Ranking minibinder variants against a lipoyl-binding domain protein

The target is a lipoyl-binding domain-containing protein from Bacillaceae.

Target sequence: MTALVENSASPCYAISTKIQKVTSPYYGIVEKILVESTSHIYEWEPLFLIKTLTGEYKTVAVAVSGYITSLEVKQGDLVHFNTPLALLQDDLLVTGSD

Starting binder sequence: SGSEEENEAKLLSIMAEVFKLVEEFKATDDEGEKEEIRAELKVLLNQAKAVVKNMDDPAKDLFKQVVAMIGEITGMEEELADVLADS

Co-folded model of the target and the binder:
């Protein structure tokens, strides 16, 4: 699993923004970053391309939509299991009309 | 050699320990610990090389790139040159 997803359905006066880490599920090297800081992303949109230790190319994606708030890696960086790749603010607060 | 799945599992097992040691190297200020970690890294990377020799060219190429990056991080460029050499 490449991200923590918390579903908050409870309305409250102090609604907090959920910041989620996008982490690497692979060992390898960042081949390409497919998003920019401040990019909006959709569910399962490819965010990173990782060249894994077996030489295969794998994408990192997450189950939520939202906004990238920071990029934690650069192209060419060495990554391992759980290396932070990005921080994400999910759309739950933006789409929570009514 | 074994099956492709066995080689991948074996490589991953060794490299998980390698990455753990690289993180410990970065976290310590103790030069004695750093030297111990460097010695362990060289042993593990030679073991990983033996596994990678049974794997395809993309895996071999990536392994060399990863070893070079680890060498730069840990200051082991000369010590790991033998791991990078094919014979």
């Amino acid at each position: 699993m490449t991200a923590l997803v918390e579903n908050s359905a409870s309305p409250c006066y102090a609604i907090s923004t959920k910041i989620q880490k996008v982490t690497s599920p692979y060992y390898g090297i960042v081949e390409k970053i497919l998003v920019e800081s401040t990019s909006h992303i959709y569910e399962w949109e490819p965010l990173f391309l990782i060249k894994t230790l077996t030489g295969e190319y794998k994408t990192v994606a997450v189950a939520v939509s939202g906004y990238i708030t920071s990029l934690e890696v650069k192209q060419g960086d060495l990554v391992h299991f759980n290396t932070p790749l990005a921080l994400l603010q999910d759309d739950l607060l933006v789409t929570g009309s009514d | 050699s074994g099956s492709e799945e066995e080689n991948e599992a074996k490589l991953l097992s060794i490299m998980a320990e390698v990455f753990k040691l690289v993180e410990e190297f970065k976290a310590t200020d103790d030069e004695g610990e750093k030297e111990e970690i460097r010695a362990e890294l060289k042993v593990l990377l030679n073991q990983a090389k033996a596994v990678v020799k049974n794997m395809d060219d993309p895996a071999k190429d990536l392994f060399k790139q990863v070893v070079a990056m680890i060498g730069e991080i840990t200051g082991m460029e000369e010590e790991l040159a033998d791991v990078l050499a094919d014979s």

Every structure and every effect on binding described here is a computer prediction, not a measurement.

Problem: In round 1, the starting design is the incumbent, the best so far. What does F19W, in the binder's first helix, do to it?

Solution: It becomes less likely to bind, by the model. F19 rests against target Y27, L78 and H80, whereas the tryptophan variant cannot be placed reliably on the target. Both side chains are aromatic, so the larger ring system may simply fit poorly. F19 stays.

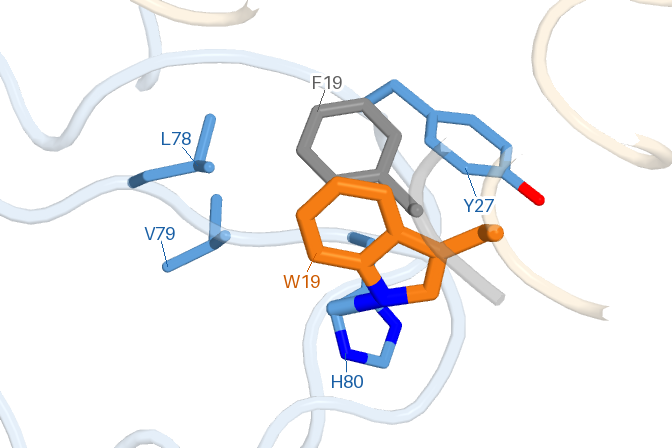
F19W beside target Y27, L78, V79 and H80, with the old side chain gray, the new one orange and target residues blue. The close-ups each come from a single predicted structure, whose polar contacts are dashed; the description keeps to bonds found in a majority of the models.

Problem: How does P58E, early in the binder's third helix, fare in round 2?

Solution: The model rates binding as less likely, and the mutation is dropped. P58 has no consistent target contact, and the variant's docking is uncertain, so contacts do not explain the loss. Proline's rigidity may help shape the start of this helix.

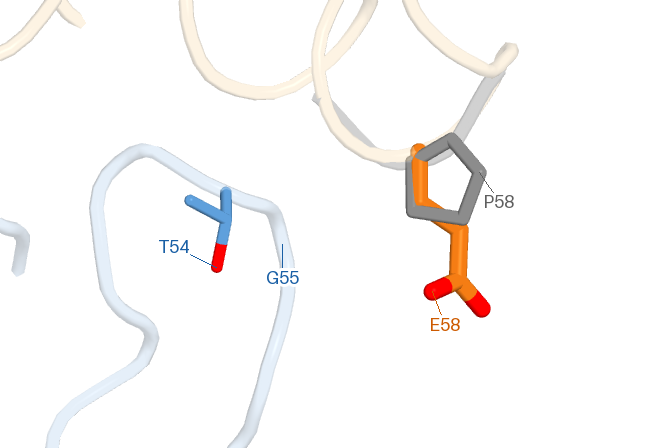
P58E overlaid on the incumbent's pose, near target T54 and G55.

Problem: Round 3 puts F19K into the first helix. What follows?

Solution: Binding is far less likely, by the model, and F19 is kept. Its contacts with target Y27, L78 and H80 give way to an unsettled complex. A flexible, charged lysine is probably a poor substitute for a flat ring among these aromatic and aliphatic neighbors.

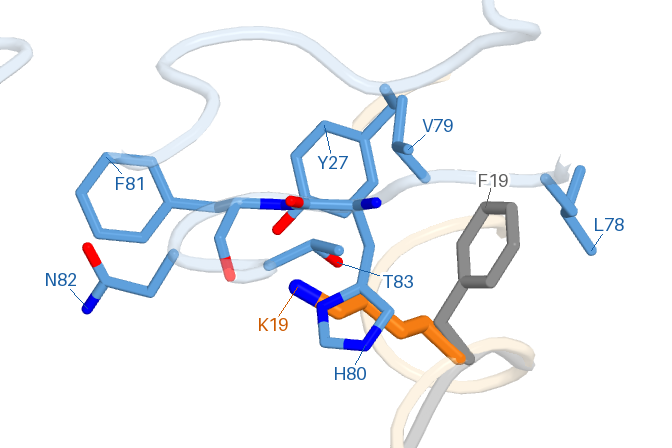
F19K overlaid on the incumbent's pose, with target residues including Y27, L78 and H80.

Problem: What happens in round 4 with P58T, in the third helix?

Solution: This variant is predicted to be less likely to bind and is set aside. There is no stable proline contact to lose, yet no dependable binding arrangement emerges. Since neutral threonine and acidic glutamate both do harm, removing proline is a more plausible cause than charge.

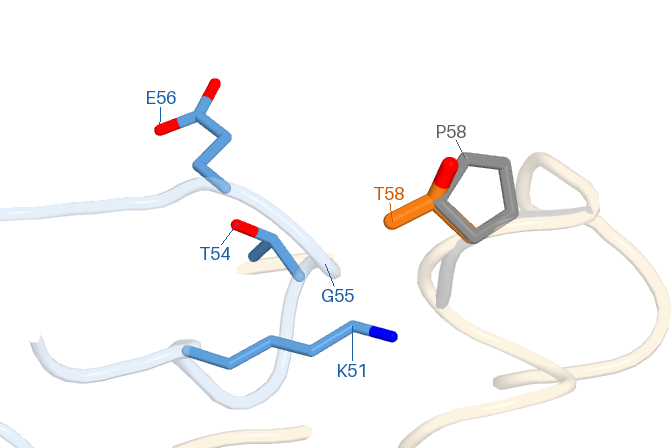
P58T overlaid on the incumbent's pose, near target K51, T54, G55 and E56.

Problem: How does the first helix take L12F in round 5?

Solution: The design is about as likely to bind as before, by the model, so the incumbent stands. L12 lies against target Y27, while F12 meets target L53 and T54 instead. The new packing may roughly repay what is given up.

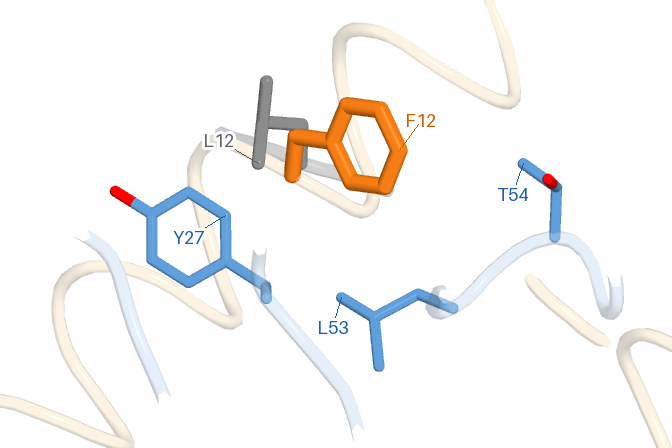
L12F with target Y27, L53 and T54.

Problem: Round 6 removes a charge from the first helix with E8Q. What is the effect?

Solution: The predicted chance of binding falls, and E8 remains. The glutamate touches target T54, but the glutamine variant has no trustworthy placement. The two are similar in size, which suggests that the charge matters, although the contacts do not show why.

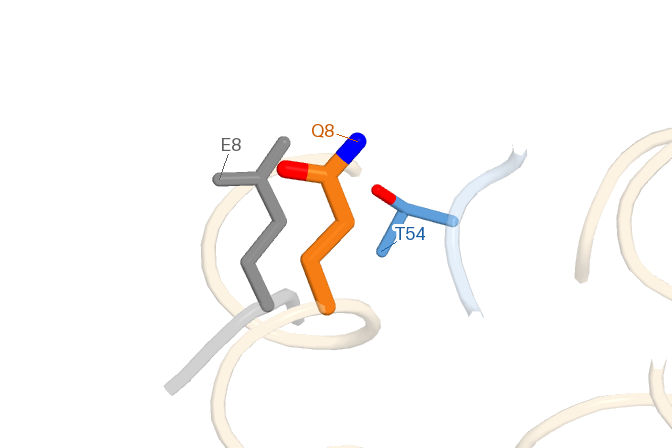
E8Q next to target T54.

Problem: What about E23V, farther along the first helix, in round 7?

Solution: The model finds it less likely to bind, so it is discarded. E23 leans on target H80 and hydrogen bonds to it; with valine, the binding geometry is unclear. Valine's side chain cannot form that bond and may be too short to reach the histidine.

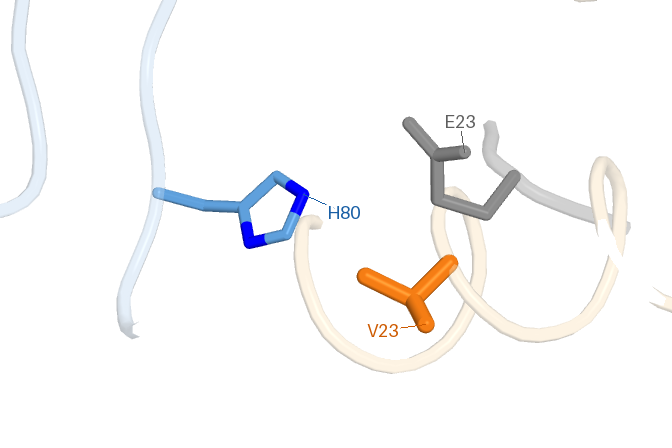
E23V next to target H80.

Problem: Round 8 brings M69K to the third helix. How does it compare?

Solution: It is far more likely to bind, by the model, and becomes the incumbent. M69 sits against target I29, D77 and L78. K69 gives up I29, keeps L78 and forms a salt bridge with D77. Lysine seems suited to this spot because its hydrocarbon stem can cover the leucine while its positive tip pairs with the acid.

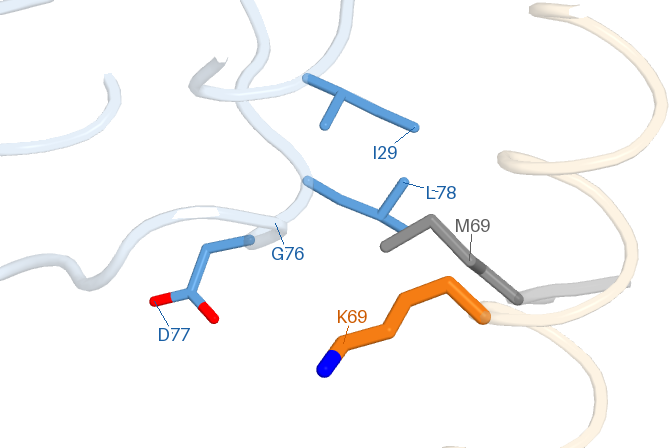
M69K among target I29, G76, D77 and L78.

Problem: With K69 in place, what does M55Q, in a binder loop, do in round 9?

Solution: It makes predicted binding far less likely and is rejected. M55 only grazes target T54, too little to explain why the variant finds no convincing position on the target. The hydrophobic methionine might instead support the binder's own fold.

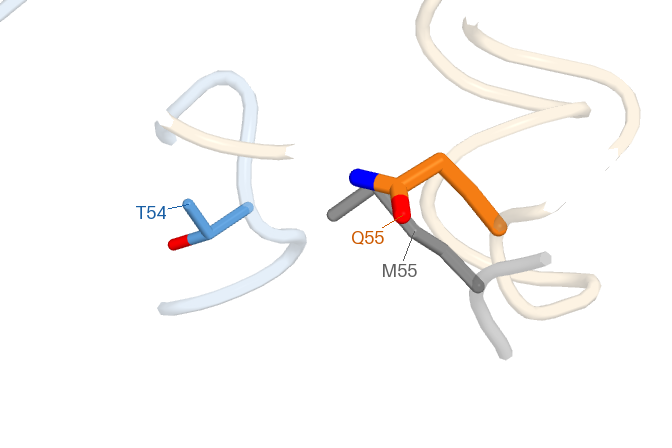
M55Q near target T54.

Problem: Round 10 exchanges isomers in the third helix with I70L. What is the result?

Solution: By the model, the variant is far less likely to bind, so I70 stays. Both side chains contact target L78, leaving the drop unexplained by any change of partner. Moving the branch point could disturb the close fit there or within the binder.

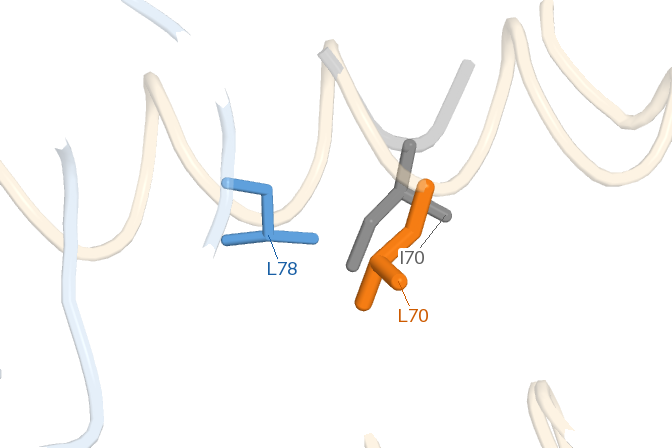
I70L beside target L78.

Problem: How does L62T, also in the third helix, do in round 11?

Solution: The model judges it more likely to bind, and the incumbent now carries L62T/M69K. L62 contacts target I29, K51, T52 and L53, of which T62 retains K51 and L53. Meanwhile, binder Q65 gains a hydrogen bond to target K51. The smaller threonine may leave room for that polar pairing, outweighing the lost packing.

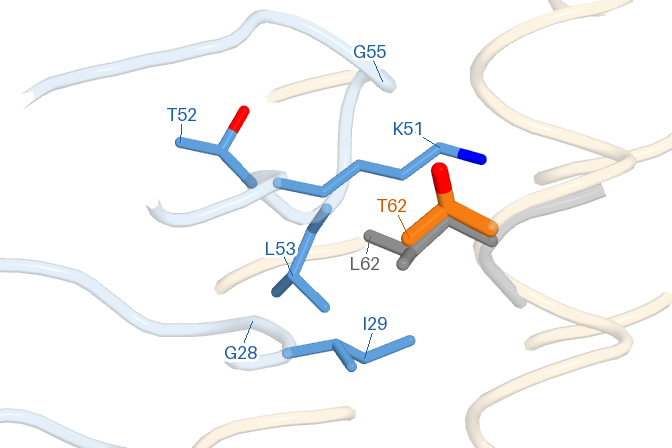
L62T with target residues including I29, K51, T52 and L53.

Problem: Round 12 places V66R one turn farther along that helix. What comes of it?

Solution: Binding becomes far less likely in the prediction, and V66 is retained. Valine nestles against target I29 and L78, while the arginine variant lacks a credible docked arrangement. A long, charged side chain probably cannot be accommodated against this hydrophobic patch.

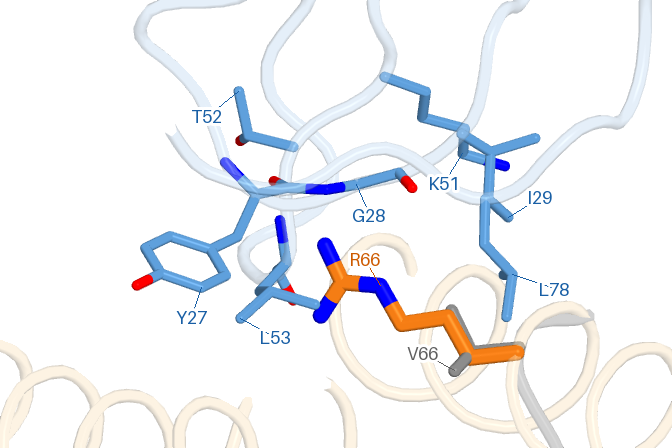
V66R overlaid on the incumbent's pose, with target residues including Y27, I29, L53 and L78.

Problem: In round 13, what does D61Q change in the third helix?

Solution: The modelled likelihood of binding is essentially unchanged, and the incumbent holds. D61 just brushes target K51, and Q61 has no lasting target contact. Despite their opposite charges, the aspartate and that lysine appear to gain little from each other.

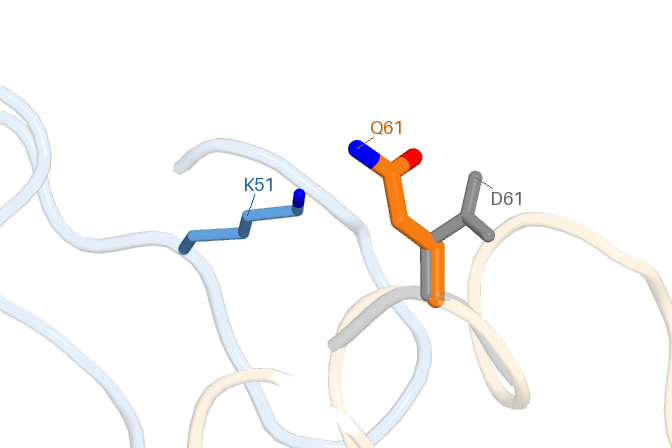
D61Q near target K51.

Problem: Round 14 tries K69Y in the third helix. Where does it rank?

Solution: It is far less likely to bind, by the model, so K69 stays. Tyrosine still touches target D77 and L78, but the salt bridge is gone, as is a contact that binder P58 makes with target G55 in the incumbent. With methionine also ranking far below lysine, the charge pair looks more valuable than packing alone.

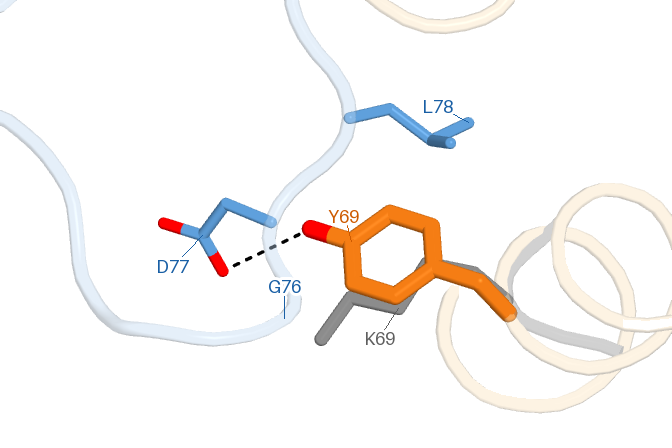
K69Y with target G76, D77 and L78.

Problem: What does F19K, in the first helix, do on the L62T/M69K background in round 15?

Solution: Once again the model makes binding far less likely, and the mutation is left behind. Here F19 contacts target Y27, L78, V79 and H80, whereas K19 keeps only Y27 and H80. Binder L12 and A16 also lose their hold on target Y27. Binder M15 gains packing and a backbone hydrogen bond with that tyrosine, and binder E23 gains a hydrogen bond to target H80. These additions apparently cannot replace the hydrophobic fit around the phenyl ring.

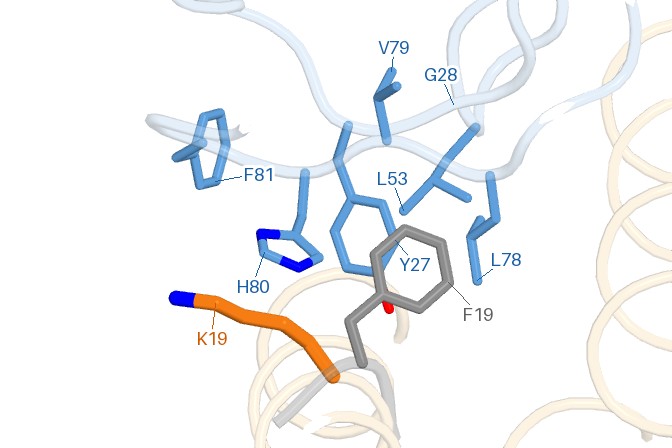
F19K with target residues including Y27, L78, V79 and H80.

Problem: How does T62Q, in the third helix, compare in round 16?

Solution: It is about equally likely to bind, by the model, and T62 remains. Glutamine keeps threonine's contacts with target K51 and L53, adds T52 and G55, and hydrogen bonds to the backbone of K51 and T52. Binder I73 also reaches target L78. However, binder P58 leaves target G55, and binder Q65 loses both its contact with target I29 and its hydrogen bond to target K51. The gains and losses seem to cancel.

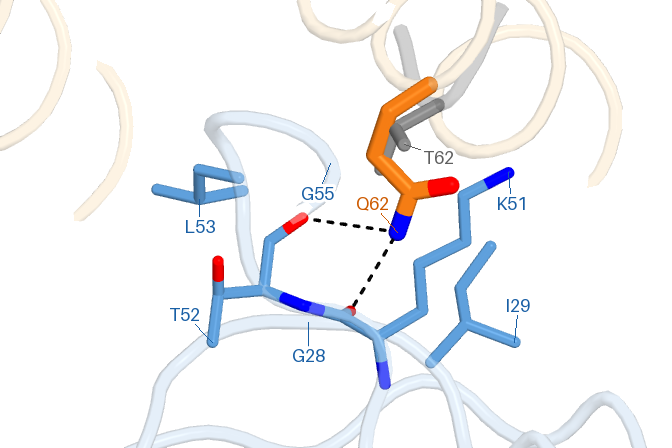
T62Q with target residues including K51, T52, L53 and G55.

The best design overall is L62T/M69K. It has a confidently predicted interface and is far more likely to bind than the start, by the model.

Its sequence: SGSEEENEAKLLSIMAEVFKLVEEFKATDDEGEKEEIRAELKVLLNQAKAVVKNMDDPAKDTFKQVVAKIGEITGMEEELADVLADS

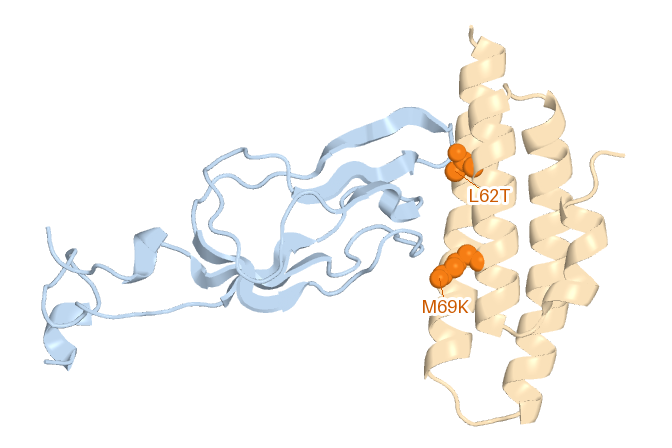
The whole complex, with the target pale blue, the binder pale orange and the side chains changed by L62T/M69K as orange spheres.

The predictions favor a binder that meets this target with hydrophobic packing from its first and third helices, supported by specific polar pairs. In the first helix, position 19 prefers phenylalanine, set against target Y27, L78, V79 and H80. Binder L12 and A16 help cover target Y27, and binder M15 meets target L53, though position 12 also tolerates phenylalanine. Glutamate is preferred to glutamine at binder position 8, beside target T54, and to valine at 23, beside target H80.

In the third helix, the predictions favor lysine at 69 to pair with target D77, valine at 66 against target I29 and L78, and isoleucine at 70 against that same leucine. Binder position 62 suits a polar residue, either threonine, with binder Q65 bonding to target K51, or glutamine, which bonds to the target backbone itself. The changes to avoid in the binder, by the model, are lysine or tryptophan at 19, arginine at 66, leucine at 70 and loss of the positive charge at 69. Binder M55 and P58 are also best left alone, even though they make little contact with the target.